# Shaping a nanobody against an AlpA family regulator

Our target was a transcriptional regulator of the AlpA family from Rhodobacterales, possibly just one domain of it.

Here is its sequence: MTALTNSTAIPAEPPKFSPAALVPNALLRTPDVCAVTGMARPTLYEAMAKGIFPRPIKLGEKSSAWGAAEVNMWCAYRLAGKTEDQLKTLVIELTEARKHCA

And here is the starting nanobody: QVQLVESGGGLVQAGGSLRLSCAASGAISRLHMLTWFRQAPGKEREFVAAVFLLYGMTTYLPSVKGRFTISRDNAKNTVYLQMSSLKPEDTAVYYCGGGEFGGKSFFNSPDYWGQGTQVTVSS

Structure prediction before any mutation:
């Protein structure tokens, strides 16, 4: 995962889309996302409502998650000093990327 | 303005490999994504693969996932599409597209296009 392999091609095939990250193909729940992004839970929900953070994918009736690669990419944009408008563009593109993986 | 130039196309037998290049020049700091599309004769253009340039996240058309890989050479401002296990249905003109930060869905309408490079896979 690191200098290893999967941004370089290793399998553990969950359903449709498997982006690289800290752990390739990892699915993150809300507490993990809050820890990784540094956002408190209300801040995370506000960011989703404003369109500056992607909404989760559904895993089941009451179960939702984000791809680790999406979260890490968002953090990279924040560290690079991108504006809210640029983050909205990123969210649109990440959401579109999900469609092409289906 | 950004210019994109594809190269590396050609004729190859099924099961073979090719590496396409997309060299970017000009105001390349405006780009946040590079995308490969292809268009076979009589068909609509379809998405093949993309890379988000800041983090390097990639995404692929399901039918090419595992066979095609994007890589980058930052020193040359070039993105590559390594194609392996090629099939006759991969025959198409391959285009590189570039997207700026601008709020458009880039997968459907890139801001910049290259001229295309022909890939022909014989059976």
């Amino acid at each position: 995962m690191t200098a290893l392999t999967n941004s370089t091609a290793i399998p553990a095939e969950p359903p449709k889309f498997s982006p690289a990250a800290l752990v390739p193909n990892a699915l993150l729940r809300t507490p993990d996302v809050c820890a990784v992004t540094g956002m408190a839970r209300p801040t995370l929900y506000e960011a989703m409502a404003k369109g500056i953070f992607p909404r989760p994918i559904k895993l089941g009736e009451k179960s939702s998650a984000w791809g680790a690669a999406e979260v890490n990419m968002w953090c990279a944009y924040r560290l690079a000093g991108k504006t809210e408008d640029q983050l909205k563009t990123l969210v649109i593109e990440l959401t579109e990327a999900r469609k092409h993986c289906a | 303005q950004v210019q994109l130039v594809e190269s590396g196309g050609g004729l190859v037998q099924a099961g073979g490999s090719l590496r396409l290049s997309c060299a970017a020049s000009g105001a390349i700091s405006r780009l946040h994504m590079l995308t490969w599309f292809r268009q076979a004769p009589g068909k609509e253009r379809e998405f093949v693969a993309a890379v988000f340039l800041l983090y390097g996240m990639t995404t692929y058309l399901p039918s090419v996932k595992g066979r095609f890989t994007i890589s980058r050479d930052n020193a040359k401002n070039t993105v590559y599409l390594q194609m392996s296990s090629l099939k006759p249905e991969d025959t198409a003109v391959y285009y590189c597209g570039g997207g700026e930060f601008g709020g458009k869905s880039f997968f459907n309408s890139p801001d910049y296009w290259g001229q295309g490079t022909q890939v022909t896979v014989s059976s």

The site lay mostly on the target's helices. It mixed nonpolar and aromatic residues, including M73, A76, Y77, L90, L94 and A97, with polar ones such as T89, E93, E96 and H100, and with K82 in a loop.

Every structure and outcome you will meet came from computer prediction, and none was measured at the bench. In each round, a script mutated the best design so far, which I'll call the template. Numbering runs sequentially along each chain, rather than by an antibody scheme.

## The CDR1 and CDR2 loops

Round 1 tried L54Y in the binder's CDR2, and predicted affinity decreased. An aliphatic side chain had become a larger aromatic one, but neither design could be placed reliably on the target, so no contacts explained the difference.

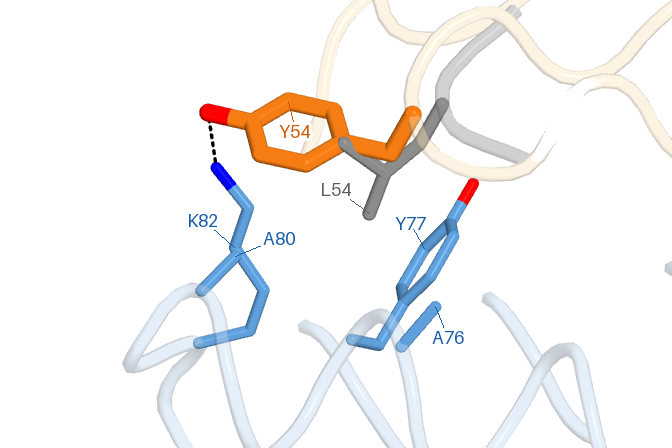
Binder mutation L54Y, with the old side chain in gray, the new one in orange, and target residues A76, Y77, A80 and K82 in blue. Throughout, dashed lines are the polar contacts of just the one model drawn; a bond that most other predictions lack is treated as absent in the text.

Round 2 moved to CDR1 with H32N, which was predicted to be harmful. Asparagine offered hydrogen bonding without histidine's ring. With both binding modes uncertain, the cause stayed unknown, and the starting design remained the template.

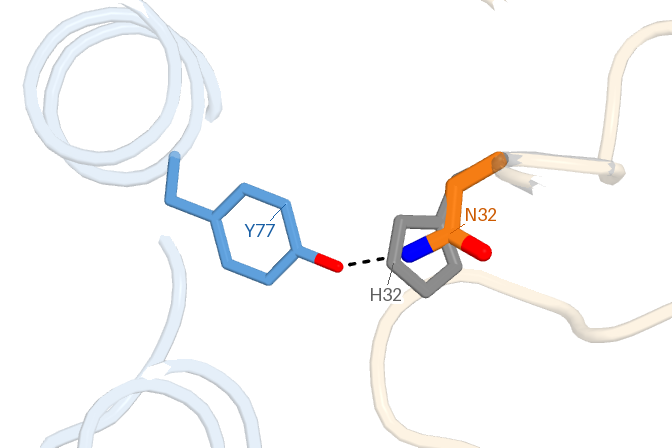
H32N near target Y77, with the old binder laid onto the new pose.

In round 3, CDR2 received L54I, and predicted affinity increased. The nanobody now had a well-defined position, with I54 resting against target A76, Y77 and K82. Isoleucine branches closer to the backbone than leucine, so its shape may have suited this patch, or steadied the loop, better than leucine or tyrosine. This became the template.

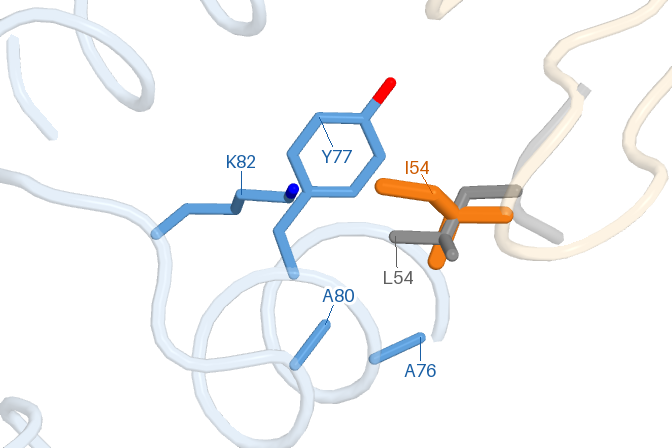
L54I beside target A76, Y77, A80 and K82.

Next door, Y55S was predicted to be harmful in round 4. The tyrosine had lain against target N72, M73 and A76, and with a small, polar serine there, the complex became uncertain. This round alone could not say whether losing the ring or gaining the serine mattered.

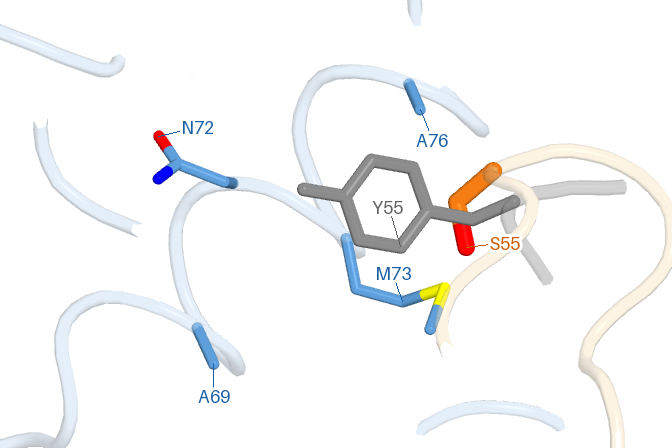
Y55S with target A69, N72, M73 and A76.

## CDR3 and the target's acidic helix

Round 5 paired G102F with F106T in CDR3, and predicted affinity fell. In the template, G102 had made a backbone hydrogen bond to target T89, while F106 had made one to target E93 and leaned against it. The variant had no dependable placement. A ring replacing glycine could have crowded the loop, but the mutations were not tested separately.

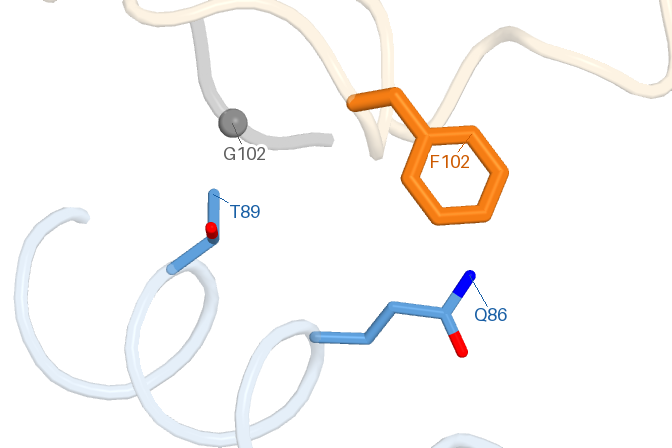
G102F near target Q86 and T89, with the variant laid onto the earlier design's pose.

K104R and S105Y, also in CDR3, together decreased predicted affinity in round 6. K104 had only grazed target E93, whereas S105 had hydrogen-bonded to it. Afterward, the binding mode was unresolved. Perhaps tyrosine held its hydroxyl too far out to stand in for serine, although the arginine could also have contributed.

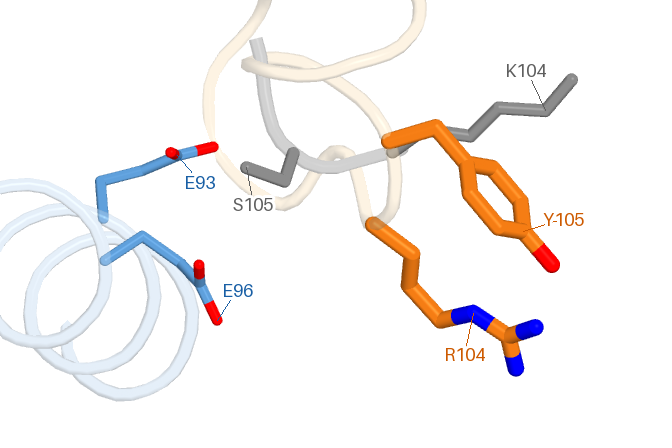
S105Y and K104R near target E93 and E96, with the variant laid onto the earlier design's pose.

## The surface around target M73 and Y77

Round 7 returned to CDR2 with Y55D, and predicted affinity decreased sharply. Tyrosine's contacts with target N72, M73 and A76 gave way to a complex that could not be modelled reliably. A negative charge was plausibly costly beside this mostly nonpolar patch, which would explain why aspartate fared worse than serine.

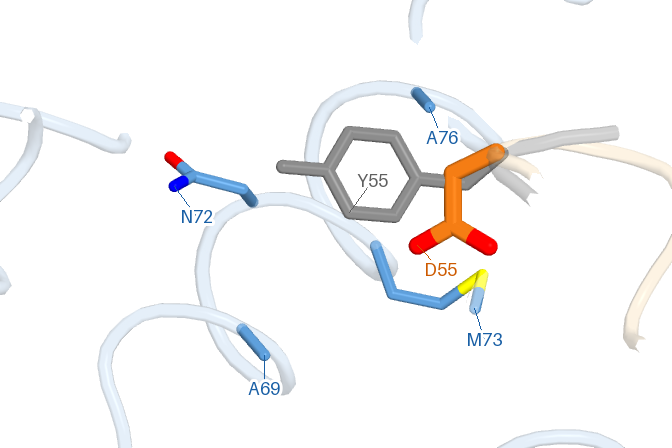
Y55D near target A69, N72, M73 and A76, with the variant laid onto the earlier design's pose.

F52L, the CDR2 mutation of round 8, was predicted to be very harmful. The phenylalanine had nestled among target M73, L90, E93 and L94, and with leucine the nanobody found no convincing position. Being hydrophobic was apparently not enough; spanning those residues probably took the reach of a ring.

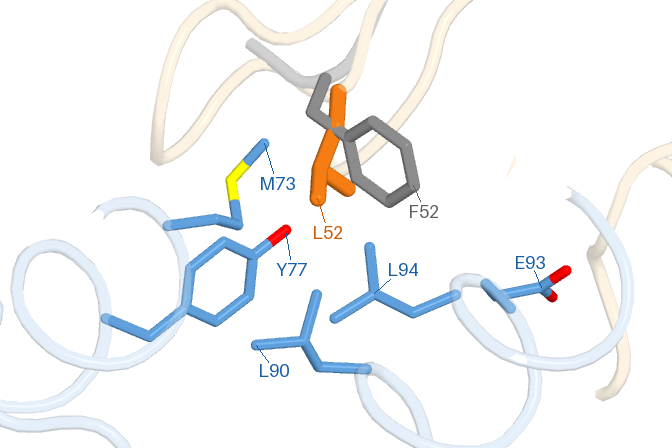
F52L among target M73, Y77, L90, E93 and L94, with the variant laid onto the earlier design's pose.

Round 9 tried Y55G in CDR2, and predicted affinity increased sharply. Where tyrosine had pressed against target N72, M73 and A76, glycine only brushed M73 and A76. Why would less contact help? Smallness alone seemed unlikely, given serine's result. Glycine can adopt backbone angles that strain other residues, so it may have let the loop turn more comfortably. G55 joined I54 in the template.

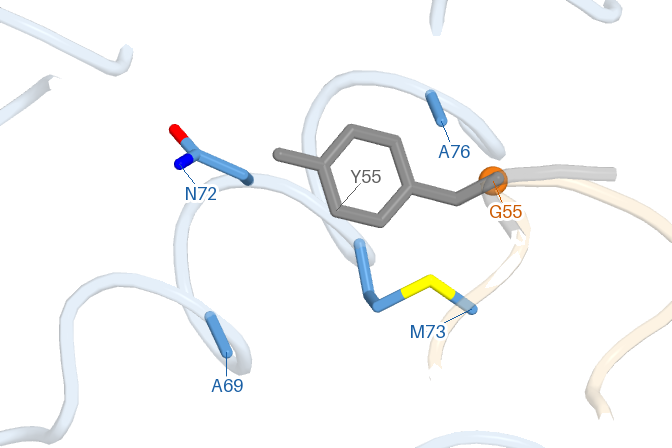
Y55G with target A69, N72, M73 and A76.

With H32L in CDR1, round 10 saw predicted affinity decrease. Histidine had hydrogen-bonded to target Y77 and touched T89 and E93. Leucine kept those neighbors and added target L90, but its bond to Y77 was a backbone one. Elsewhere, binder I54 lost target K82, and binder S105 lost its hydrogen bond to target E93. Since asparagine had also done poorly, histidine's combination of ring and polarity may have mattered.

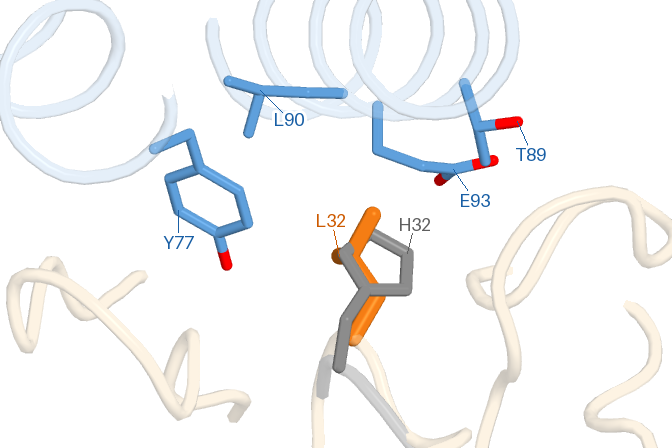
H32L beside target Y77, T89, L90 and E93.

## CDR3 and the edges of the interface

Round 11 combined G99T and F107P in CDR3, a pair predicted to be very harmful. G99 had made no consistent target contact, but F107 had stretched across target E93, E96, A97 and H100. The variant could not be positioned with confidence. Proline removed the aromatic ring and restricted the backbone, a plausible cause, though losing the glycine might also have distorted the loop.

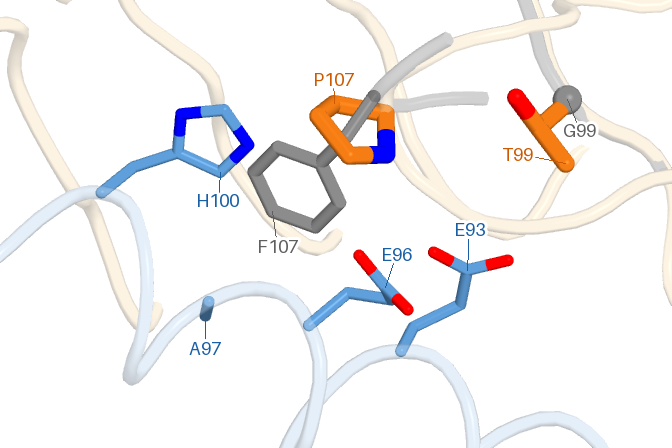
F107P and G99T with target E93, E96, A97 and H100, the variant laid onto the earlier design's pose.

In round 12, L53W in CDR2 lowered predicted affinity. Neither leucine nor tryptophan engaged the target steadily. Binder I54 even gained contact with target A80, and binder T59 with target H100, so the contacts did not explain the decline.

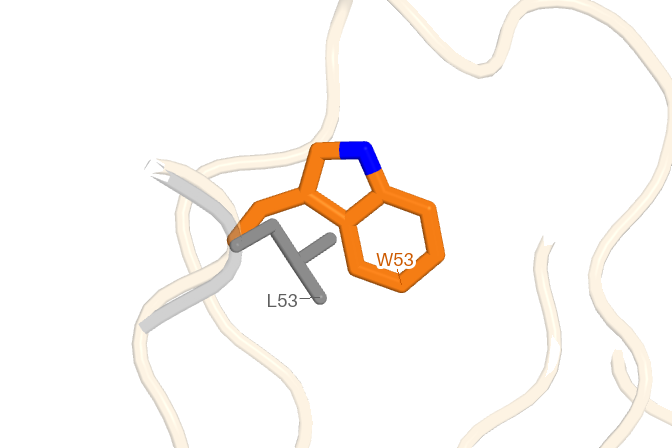
L53W, with no target residue close enough to be drawn.

Round 13 brought N108Y to CDR3 and was predicted to be harmless, with essentially no change. Asparagine had scarcely reached target E96, while tyrosine both lay against it and hydrogen-bonded to it. Such a bond may merely have replaced one to water. The template kept N108.

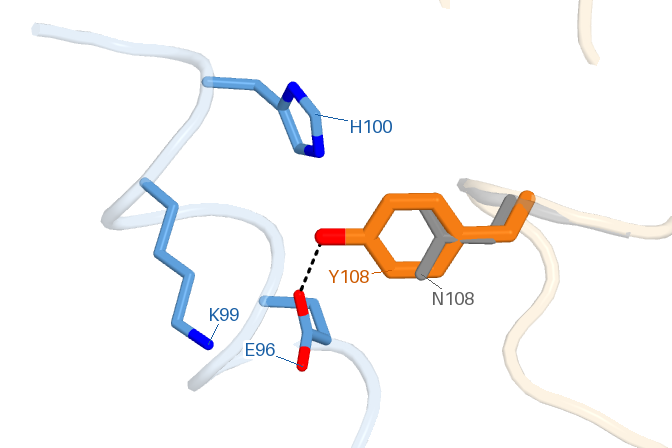
N108Y beside target E96, K99 and H100.

For round 14, CDR3 took F107I, and predicted affinity dropped steeply. Phenylalanine had covered target E93, E96, A97 and H100; isoleucine packed only against E96, with a backbone hydrogen bond to E93. Binder S105 lost its bond to target E93, although binder T59 gained target A97. This single mutation suggested that a broad ring covered the helix in a way a branched side chain could not.

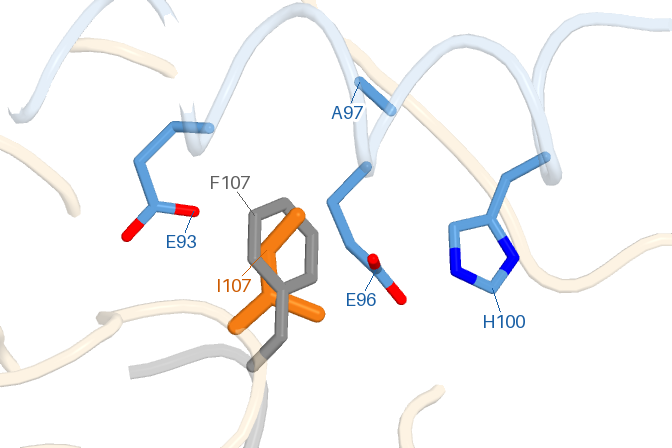
F107I with target E93, E96, A97 and H100, the old binder laid onto the new pose.

## Along the target helix from E93 to H100

Round 15 joined T59Y in CDR2 with F106T in CDR3, and the pair was predicted to be helpful. T59 had skimmed target A97, H100 and C101, whereas tyrosine settled against A97 and C101. T106 kept the backbone bond to target E93 and exchanged phenylalanine's packing for further hydrogen bonding. Binder H32 and N108 gained hydrogen bonds to target E93 and E96 respectively, and binder M57 traded target L94 for A69.

Both mutations entered the template, and neither could be credited alone. Because T106 was tolerated here, G102F became the likelier culprit in round 5.

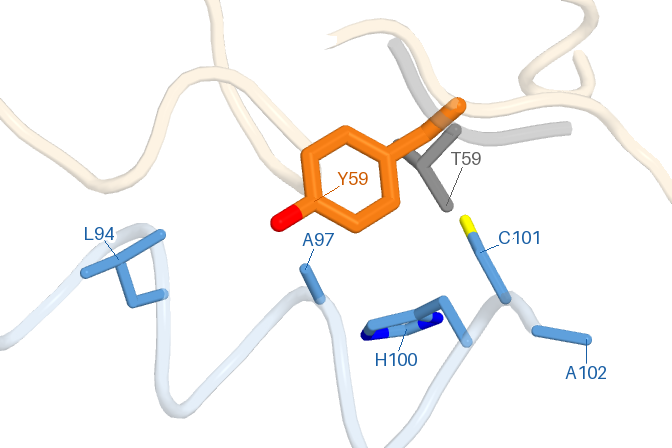
T59Y beside target L94, A97, H100, C101 and A102.

F52V and Y59I, both in CDR2, greatly decreased predicted affinity in round 16. Valine kept target M73 and picked up Y77, but lost L90, E93 and L94. Isoleucine made only glancing contact with target A97, H100 and C101, and the nanobody shifted on the target. Round 8 made the missing F52 ring a likely cause, without clearing Y59I.

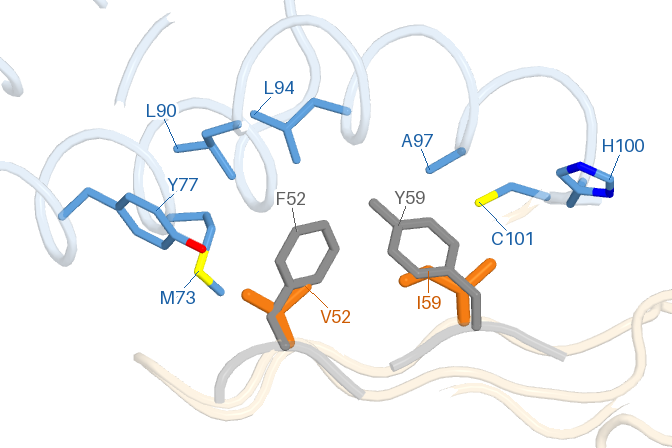
F52V and Y59I with target M73, Y77, L90, L94, A97, H100 and C101.

Round 17 put Y59V in CDR2 and T106K in CDR3, and predicted affinity increased. Valine sat against target A97 and H100, where tyrosine had met A97 and C101. Lysine retained the backbone bond to target E93 and replaced threonine's additional hydrogen bond with packing. Binder M57 regained target L94, while binder H32 lost its contacts with target T89 and E93, including the hydrogen bond to E93.

A positive charge may have suited the acidic helix, and valine may have fitted neatly beside it, but their contributions could not be separated. Both were carried forward.

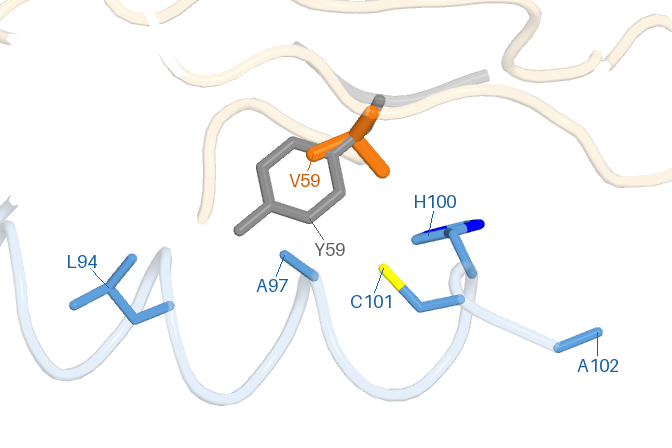
Y59V beside target L94, A97, H100, C101 and A102.

## The whole interface

That template was the best design overall. It differed from the start by L54I, Y55G, T59V and F106K, and it had a confidently modelled interface and much higher predicted affinity.

Here is its sequence: QVQLVESGGGLVQAGGSLRLSCAASGAISRLHMLTWFRQAPGKEREFVAAVFLIGGMTVYLPSVKGRFTISRDNAKNTVYLQMSSLKPEDTAVYYCGGGEFGGKSKFNSPDYWGQGTQVTVSS

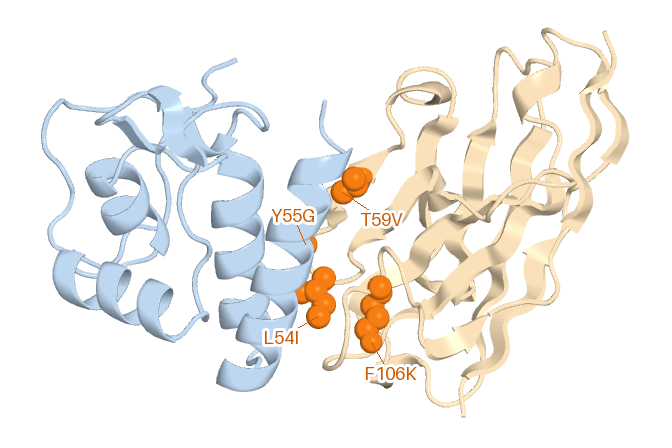
The whole final complex, with the target in pale blue, the binder in pale orange, and side chains that differ from the start as orange spheres.

So what did this target want from a binder? The predictions favored aromatic rings at binder positions 52 and 107: F52 against target M73, L90 and E93, and F107 along target E93, E96, A97 and H100. An aliphatic substitute at either was predicted to be very harmful.

Around those rings, they favored isoleucine at binder position 54, against target A76, Y77 and K82, followed by glycine at 55, with histidine at 32 hydrogen-bonding to target Y77. Binder M33, F47, M57 and F101 added nonpolar packing, although none was varied.

Along the polar side of the helix, the favored design used binder G102 to bond to target T89, and binder S105 and K106 to bond to target E93. A compact valine at binder position 59 and a positive lysine at 106 were the best pairing tried, though the evidence supported them only together.

The predictions argued against serine or, especially, aspartate at binder position 55, against tryptophan at 53 and tyrosine at 54, and, less certainly, against bulky replacements for G102 and S105. Extra contacts were no guarantee of higher predicted affinity, and the largest gain in any round came from taking a side chain away.